Tuning a nanobody against an archaeal ASCH domain

A lysine on one strand of an ASCH domain-containing protein from Archaea lay within reach of both the first and third binding loops of a designed nanobody. All structures and changes in binding described here were computational predictions, and none was checked by experiment.

Target sequence: MRFDVECVKQCLIEKGKVFTVRSYCLANANVYVDGVGICRRIRGFEVKQKSDLKKFVKLSGFGSVEEWWDKVSEFYGNKRKWLYLVKRL

Starting nanobody: QVQLQESGGGLVQAGGSLRLSCKASGITVSTYDMTWYRQAPGKERELVALIDSDGDTATVDSVKGRFTISRDNVQNTVYLEMNNLKPEDTAVYYCNADDVSTGEDYWGQGTQVTVSS

The two are predicted to dock like this:
Amino acid sequence: MRFDVECVKQCLIEKGKVFTVRSYCLANANVYVDGVGICRRIRGFEVKQKSDLKKFVKLSGFGSVEEWWDKVSEFYGNKRKWLYLVKRL
Amino acid sequence: QVQLQESGGGLVQAGGSLRLSCKASGITVSTYDMTWYRQAPGKERELVALIDSDGDTATVDSVKGRFTISRDNVQNTVYLEMNNLKPEDTAVYYCNADDVSTGEDYWGQGTQVTVSS
Repeated sequence: MRFDVECVKQCLIEKGKVFTVRSYCLANANVYVDGVGICRRIRGFEVKQKSDLKKFVKLSGFGSVEEWWDKVSEFYGNKRKWLYLVKRL
Repeated sequence: QVQLQESGGGLVQAGGSLRLSCKASGITVSTYDMTWYRQAPGKERELVALIDSDGDTATVDSVKGRFTISRDNVQNTVYLEMNNLKPEDTAVYYCNADDVSTGEDYWGQGTQVTVSS
């Protein structure tokens, strides 16, 4: 599982878990994260709008839901998106 | 109000066994990511084992084959069965519930496990 946004990866390293958004609907799995090791990826729900992310900001690596949504929109545009919890094993 | 209450800790000799319980109220354990953590004195809290809402489990390598996480949905309780205990397993063990739909998490108060050599 790749983390291209450094603040998200740093949150996983420092706090042991992070909420992140991907454009694929994936089953729960053990995944390797480069620079971190083996993690558990747990599927949440489909993200349809910025406000869906508001409650998760403190464990996203971003300073605000606006900053997070801007990055999500840059990567995924109008594609379907899902929230994931990633926990370091 | 959500409460997680750990029990089953204690003093045990090396090679012994314990079963920890985490009884939940205010949430349904089968819909949460339920995790056992432990924290030894002077060390950071570390994940030990989890059971997710799909019922799939994961354990860290240091306890693989010795510790088993399970849950009883009727009793609304999560268990950590610990076998072949070692002094290195001495820690306070915490139950944690993560709600991936809301981003909220909950913690129990912890239960002490002490393994004597």

Numbering runs sequentially along each chain and follows no antibody convention. The lysine, Lys87, formed salt bridges with the nanobody's Asp33 in CDR1 and Asp98 in CDR3. Nearby on the target, Lys17 attracted CDR3 aspartates and Arg40 attracted those of CDR2, while Ile42, Leu85 and Leu89 offered nonpolar surface. Each mutant was built from and compared with the reference, the best design up to that point, which was initially the starting nanobody.

The substitution D52L replaced a CDR2 aspartate that hydrogen-bonded to the target's Asn28 and formed a salt bridge with Arg40. The modelled interface deteriorated sharply, and no reliable binding orientation emerged. Leucine resembles aspartate in shape but has neither charge nor hydrogen-bonding groups, so the loss of those polar interactions was the likely cause.

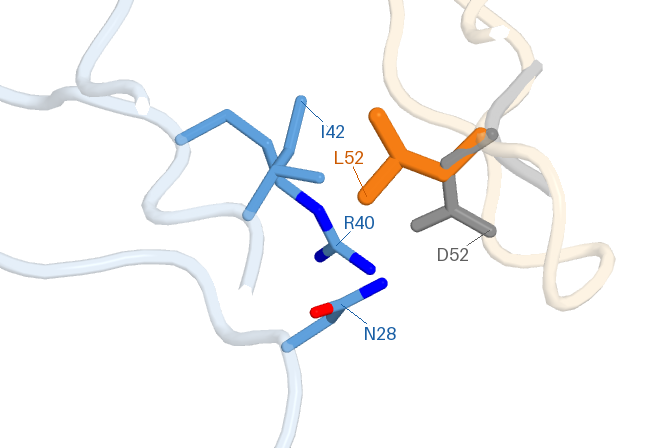
D52L overlaid on the reference pose near Asn28, Arg40 and Ile42, with the old side chain gray, the new one orange and target residues blue. These views use one predicted model apiece and draw its polar contacts as dashes; the text follows the consensus of the predictions, so the two can differ.

In T35Y/L50R, the nanobody gave up Thr35 of CDR1, hydrogen-bonded to Lys87, and Leu50 of CDR2, which lay against Arg40. A large deterioration followed, leaving the mutant without a dependable pose. Tyrosine may have been too bulky, or the new arginine may have been repelled by Arg40; the pair could not distinguish these explanations.

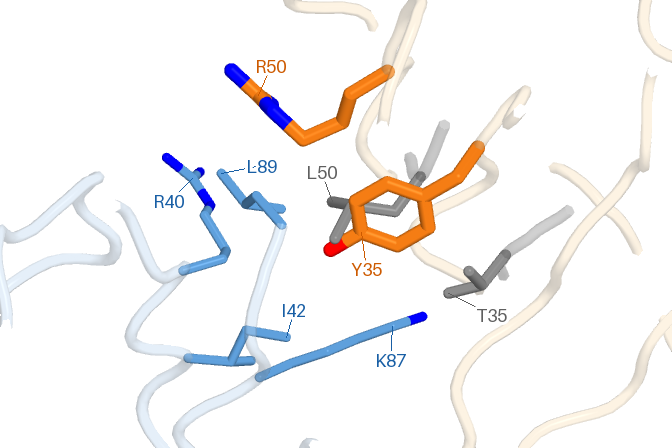
T35Y/L50R with the target's Arg40, Ile42, Lys87 and Leu89.

D56S/A58R altered CDR2 at Asp56, a salt-bridge partner of Arg40, and Ala58, which rested on the target's Leu89. The modelled interface deteriorated severely, and its geometry became uncertain. Removing an acid while adding a base plausibly made the loop a poorer match for this positively charged surface.

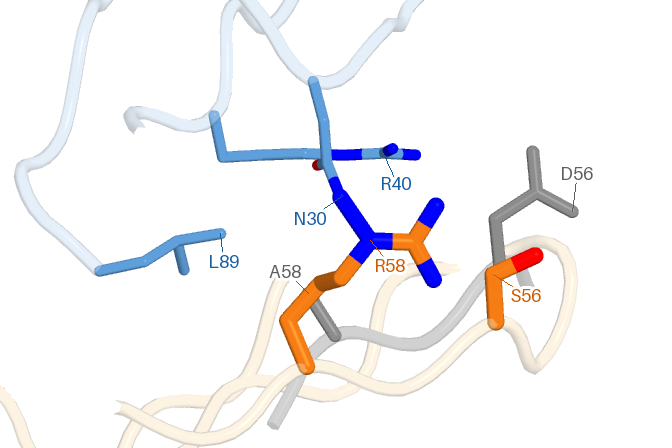
D56S/A58R beside the target's Asn30, Arg40 and Leu89.

Thr102 in CDR3 only grazed Lys55 and Phe56 on a target helix, and T102G removed its side chain. This mutant showed a steep deterioration and could not be placed with confidence. Such faint contacts did not explain the result, although the threonine may have helped to hold the loop's shape.

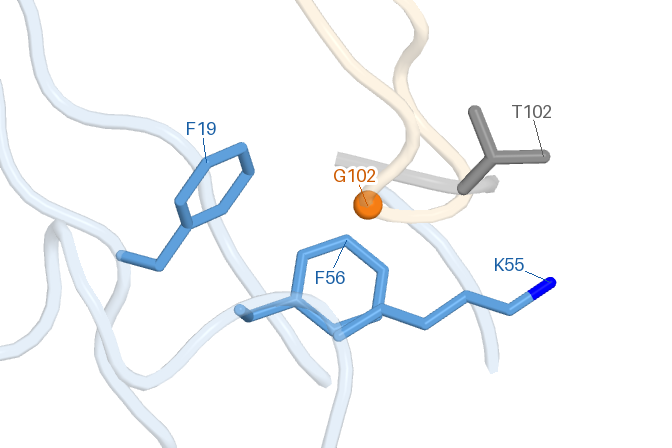
T102G overlaid on the reference pose near the target's Phe19, Lys55 and Phe56.

L50K/D52P changed both the leucine lying against Arg40 and the aspartate bound to Arg40 and Asn28. The modelled interface deteriorated greatly, with no trustworthy pose. Lysine brought positive charge toward an arginine, while proline removed a carboxylate and restricted the backbone. Either could have been responsible.

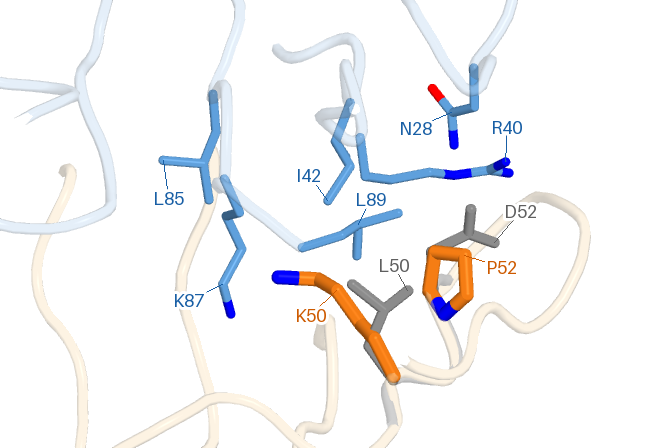
L50K/D52P overlaid on the reference pose, with target residues including Asn28, Arg40 and Ile42.

D56E/S101H lengthened the Asp56 side chain that paired with Arg40 and replaced Ser101, a CDR3 residue at the margin of the target's Phe45 and Phe56. The modelled interface was essentially unchanged in quality, and the reference was retained. Glu56 preserved the salt bridge, and His101 settled against Phe45. Both substitutions may have been neutral, or their effects may have cancelled.

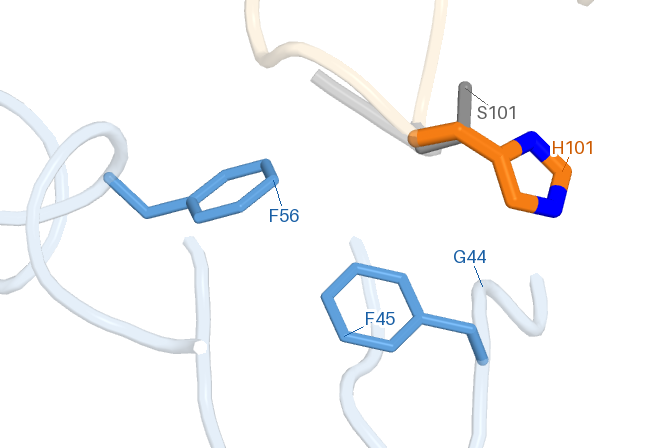
S101H near the target's Gly44, Phe45 and Phe56.

With D52W/S101A, tryptophan displaced the aspartate serving Asn28 and Arg40, and alanine replaced the serine that brushed Phe45 and Phe56. The deterioration was large, and no convincing complex was predicted. Loss of the carboxylate was a reasonable suspect, given D52L, but a contribution from Ala101 could not be excluded.

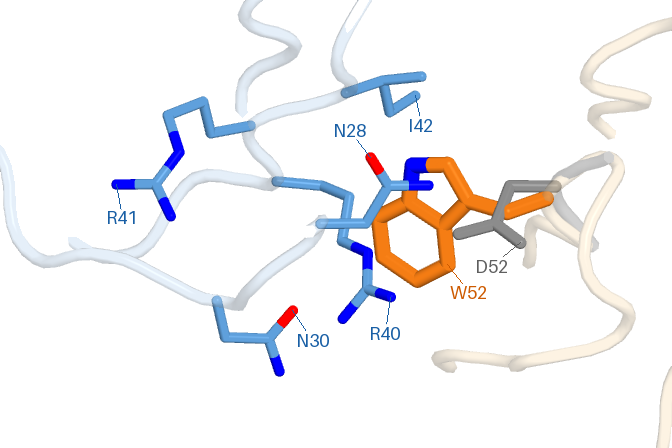
D52W overlaid on the reference pose among target residues including Asn28, Arg40 and Ile42.

D33E/S101Y extended Asp33, which touched the target's Ile42 and paired with Lys87, and put tyrosine in place of the peripheral Ser101. The modelled interface improved, and this mutant became the reference. Glu33 stayed against Ile42 but lacked the salt bridge, Tyr101 packed against Phe45, and the nanobody's Asn96 gained a hydrogen bond to Lys87. Aromatic packing or the rearrangement around the lysine could have supplied the benefit, as neither substitution was tested alone.

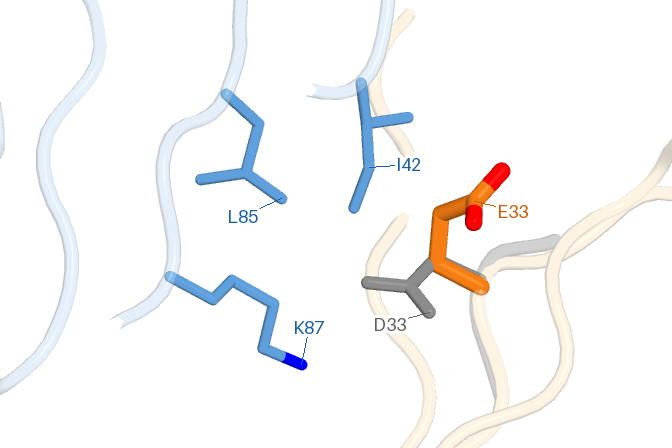
D33E with the target's Ile42, Leu85 and Lys87.

E33S/V100T shortened the new glutamate lying on Ile42 and introduced a hydroxyl at Val100, a CDR3 residue covering the target's Gly44 and Leu85. The modelled interface deteriorated. Ser33 scarcely reached Ile42 or Lys87, and Thr100 kept Leu85 but no longer packed against Gly44. The reduced packing apparently outweighed a hydrogen bond regained between the nanobody's Asp54 and Asn28.

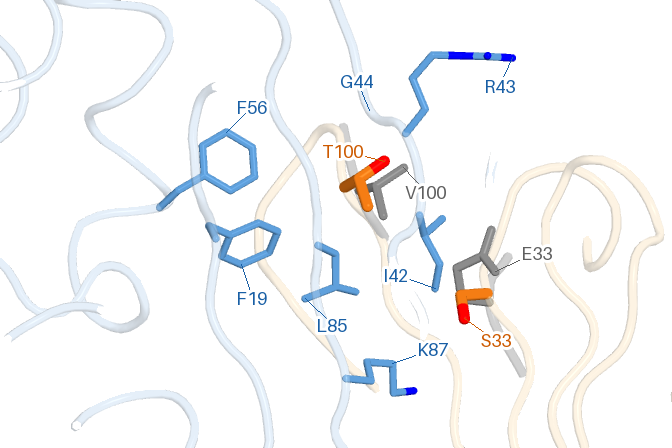
E33S/V100T with target residues including Ile42, Gly44, Leu85 and Lys87.

D54S/G103A involved lightly engaged positions: Asp54 of CDR2 now only skimmed Asn28, and Gly103 of CDR3 skimmed the target's Phe19 and Phe56. The result was a deterioration of the modelled interface. Ser54 remained marginal, while Ala103 made contact with Lys55 and Phe56. The contacts offered no explanation, though the lost charge or a less accommodating loop backbone might have mattered.

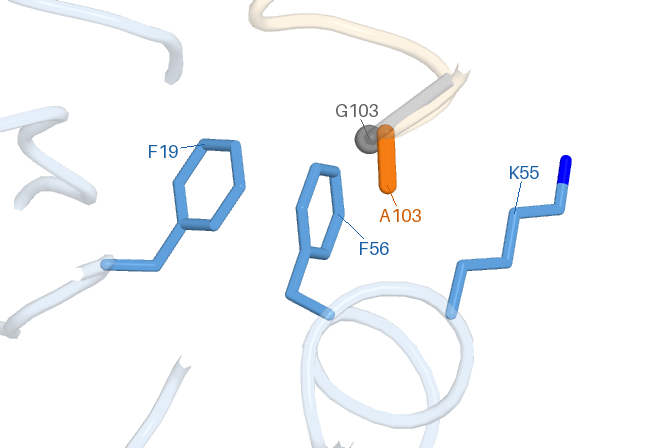
G103A beside the target's Phe19, Lys55 and Phe56.

Y101W/T102S enlarged the aromatic side chain on Phe45 and trimmed the threonine at the edge of Lys55 and Phe56. Conservative as both substitutions were, the modelled interface deteriorated drastically and lost any well-defined pose. The indole may have fitted poorly, or the loop may have depended on threonine, as T102G had suggested.

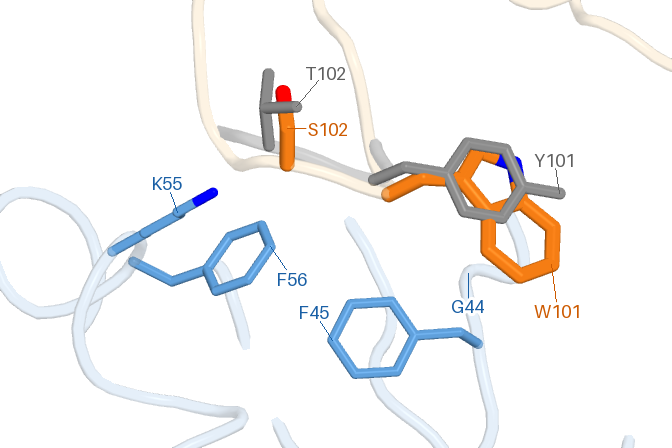
Y101W/T102S near the target's Gly44, Phe45, Lys55 and Phe56.

D98S/G103A replaced Asp98, which bridged Lys17 and Lys87 and touched Leu85, along with the glycine near Phe19 and Phe56. A severe deterioration was predicted. Ser98 kept only a hydrogen bond to Lys87, and Asn96 lost its own bond to that lysine. Ala103 again met Lys55 and Phe56, and Tyr101 added contact with Gly44. Because G103A had also appeared in a milder decline, the missing charge at position 98 was the likelier main cause, although it was not isolated.

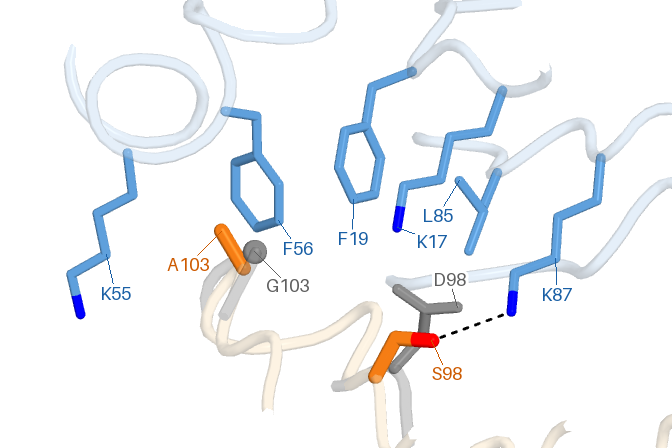
D98S/G103A with target residues including Lys17, Lys55, Phe56 and Lys87.

L50Q exchanged the leucine against Arg40 for an uncharged polar residue. The modelled interface deteriorated heavily, and the nanobody's position could not be established. Charge repulsion could not account for this case. A simpler inference, which also fitted the arginine and lysine mutants, was that position 50 needed a nonpolar side chain, perhaps to lie along the hydrocarbon portion of Arg40.

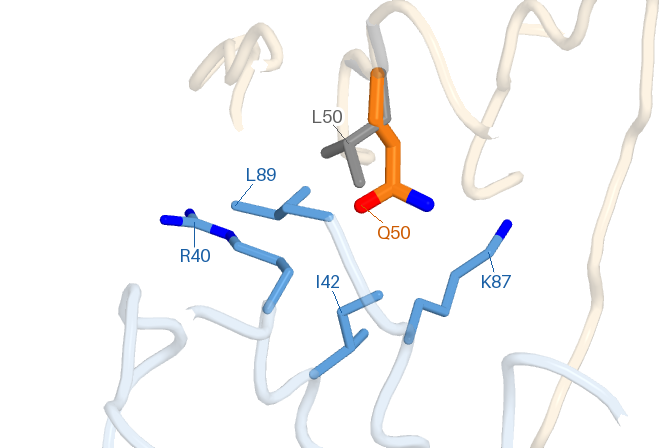
L50Q overlaid on the reference pose near the target's Arg40, Ile42, Lys87 and Leu89.

N96E placed a carboxylate at the base of CDR3, where asparagine had hydrogen-bonded to Lys87. The modelled interface improved, and the substitution joined D33E/S101Y in the reference. Glu96 formed salt bridges with both Lys17 and Lys87. The gain probably came from combining a complementary charge with enough length to reach both lysines.

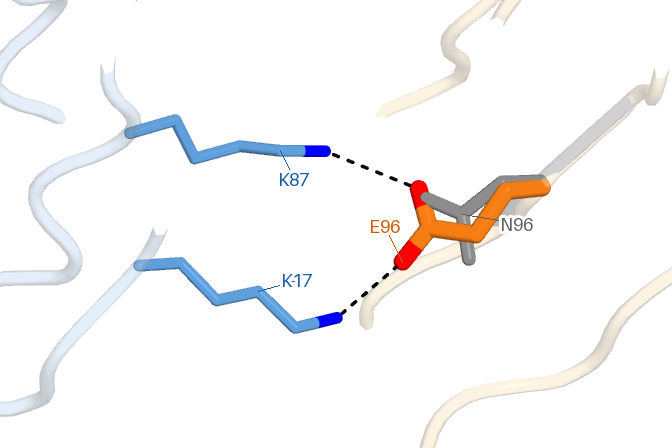
N96E with the target's Lys17 and Lys87.

D56E/E96D lengthened Asp56, by now only in fleeting contact with Arg40, and shortened the glutamate spanning the lysines. Although net charge was unaltered, the modelled interface deteriorated greatly. Glu56 made a salt bridge with Arg40, but Asp96 held only Lys87. Since D56E had been tolerated in an earlier pair, the failure to reach Lys17 seemed the more probable cause.

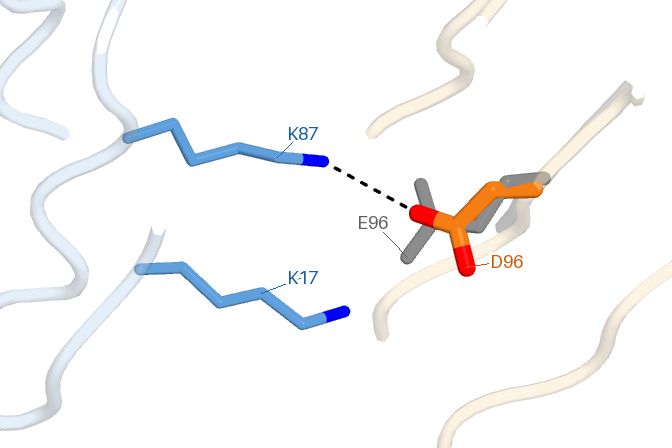
E96D with the target's Lys17 and Lys87.

T102Y put a large aromatic residue where threonine had lightly touched Lys55 and Phe56. The deterioration was pronounced. Tyr102 engaged those residues no more closely, so the contacts again failed to explain the outcome. Together with the glycine and serine mutants, it hinted that the β-branched threonine supported the conformation of CDR3.

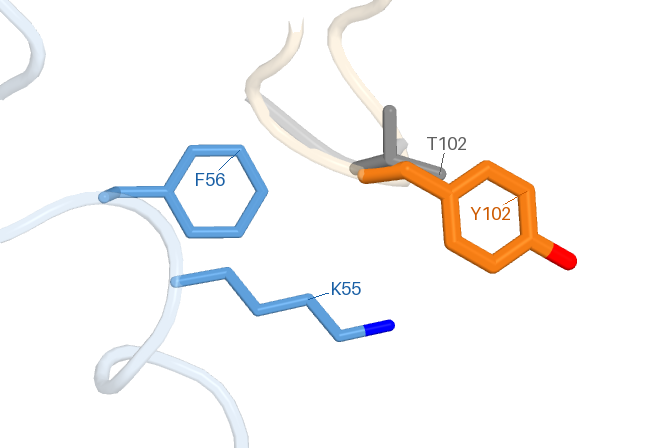
T102Y beside the target's Lys55 and Phe56.

D56I made the aspartate at the fringe of Arg40 hydrophobic. The modelled interface deteriorated, though less steeply than with T102Y. Ile56 did pack against Arg40, but this apparently did not compensate for the lost negative charge, which can attract an arginine even without close contact.

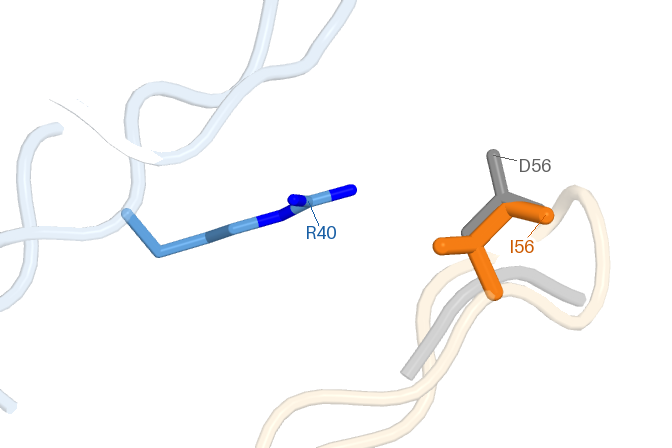
D56I with the target's Arg40.

T35I/G103L removed the hydroxyl that bonded to Lys87 and added bulk at the glycine bordering Phe19 and Phe56. The mutant suffered a large deterioration and had no reliable pose. Isoleucine could not replace the hydrogen bond, and leucine may have crowded the helix, but their effects could not be separated.

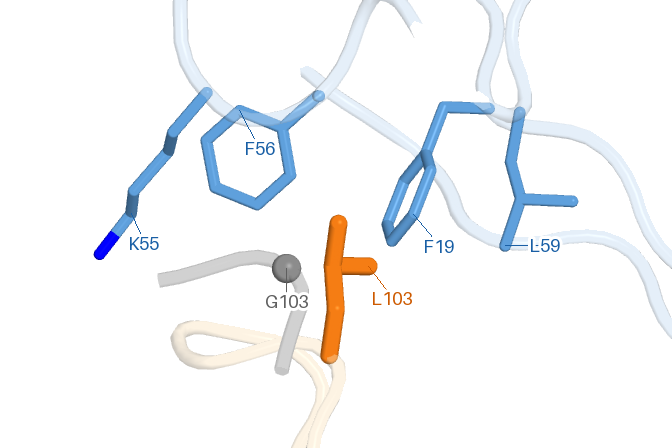
G103L near the target's Phe19, Lys55, Phe56 and Leu59.

L50Q/V100I combined glutamine at the leucine facing Arg40 with a slightly larger residue at the valine over Gly44 and Leu85. The modelled interface deteriorated sharply, and its arrangement was left in doubt. L50Q alone had done the same, so little could be learned about Ile100.

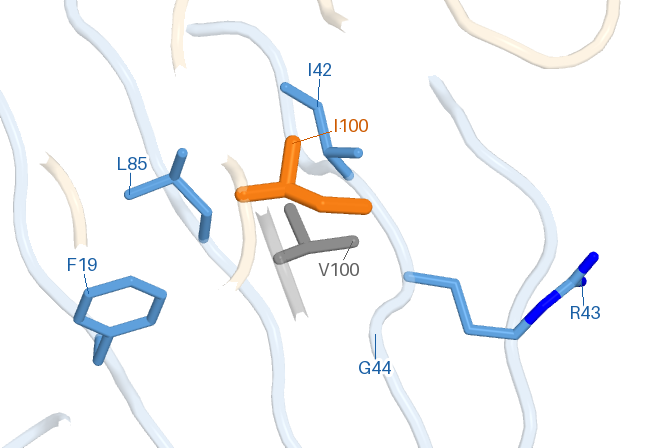
V100I with target residues including Ile42, Gly44 and Leu85.

The best design overall therefore carried D33E/N96E/S101Y. Its modelled interface was greatly improved over that of the starting nanobody, although the prediction was only moderately confident.

Final nanobody: QVQLQESGGGLVQAGGSLRLSCKASGITVSTYEMTWYRQAPGKERELVALIDSDGDTATVDSVKGRFTISRDNVQNTVYLEMNNLKPEDTAVYYCEADDVYTGEDYWGQGTQVTVSS

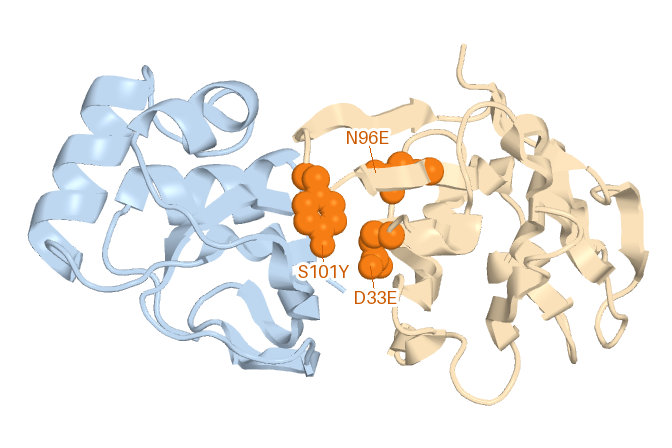
The final complex, with the target pale blue, the nanobody pale orange and the side chains that differ from the start shown as orange spheres.

For this target, the predictions favored acidic side chains placed to reach its basic residues. The nanobody's Glu96 and Asp98 each spanned Lys17 and Lys87, supported by Asp105 at Lys17 and the Thr35 hydroxyl at Lys87, and position 96 appeared to need the length of glutamate. At the target's Arg40, the preferred arrangement was Asp52, which also bonded to Asn28, with nonpolar Leu50 alongside and an acid at position 56.

Packing completed the modelled interface. The nanobody's Val100 covered Gly44 and Leu85, while Leu47, Ala58 and Val60 met Leu89. Glu33 on Ile42 and Tyr101 on Phe45 were favored as a pair. The predictions argued against removing the interface carboxylates, making position 50 polar or replacing Thr102, despite its slight contact with the target. Less conclusively, because these substitutions came only in pairs, they also discouraged adding basic residues to CDR2, replacing Thr35 and enlarging Gly103.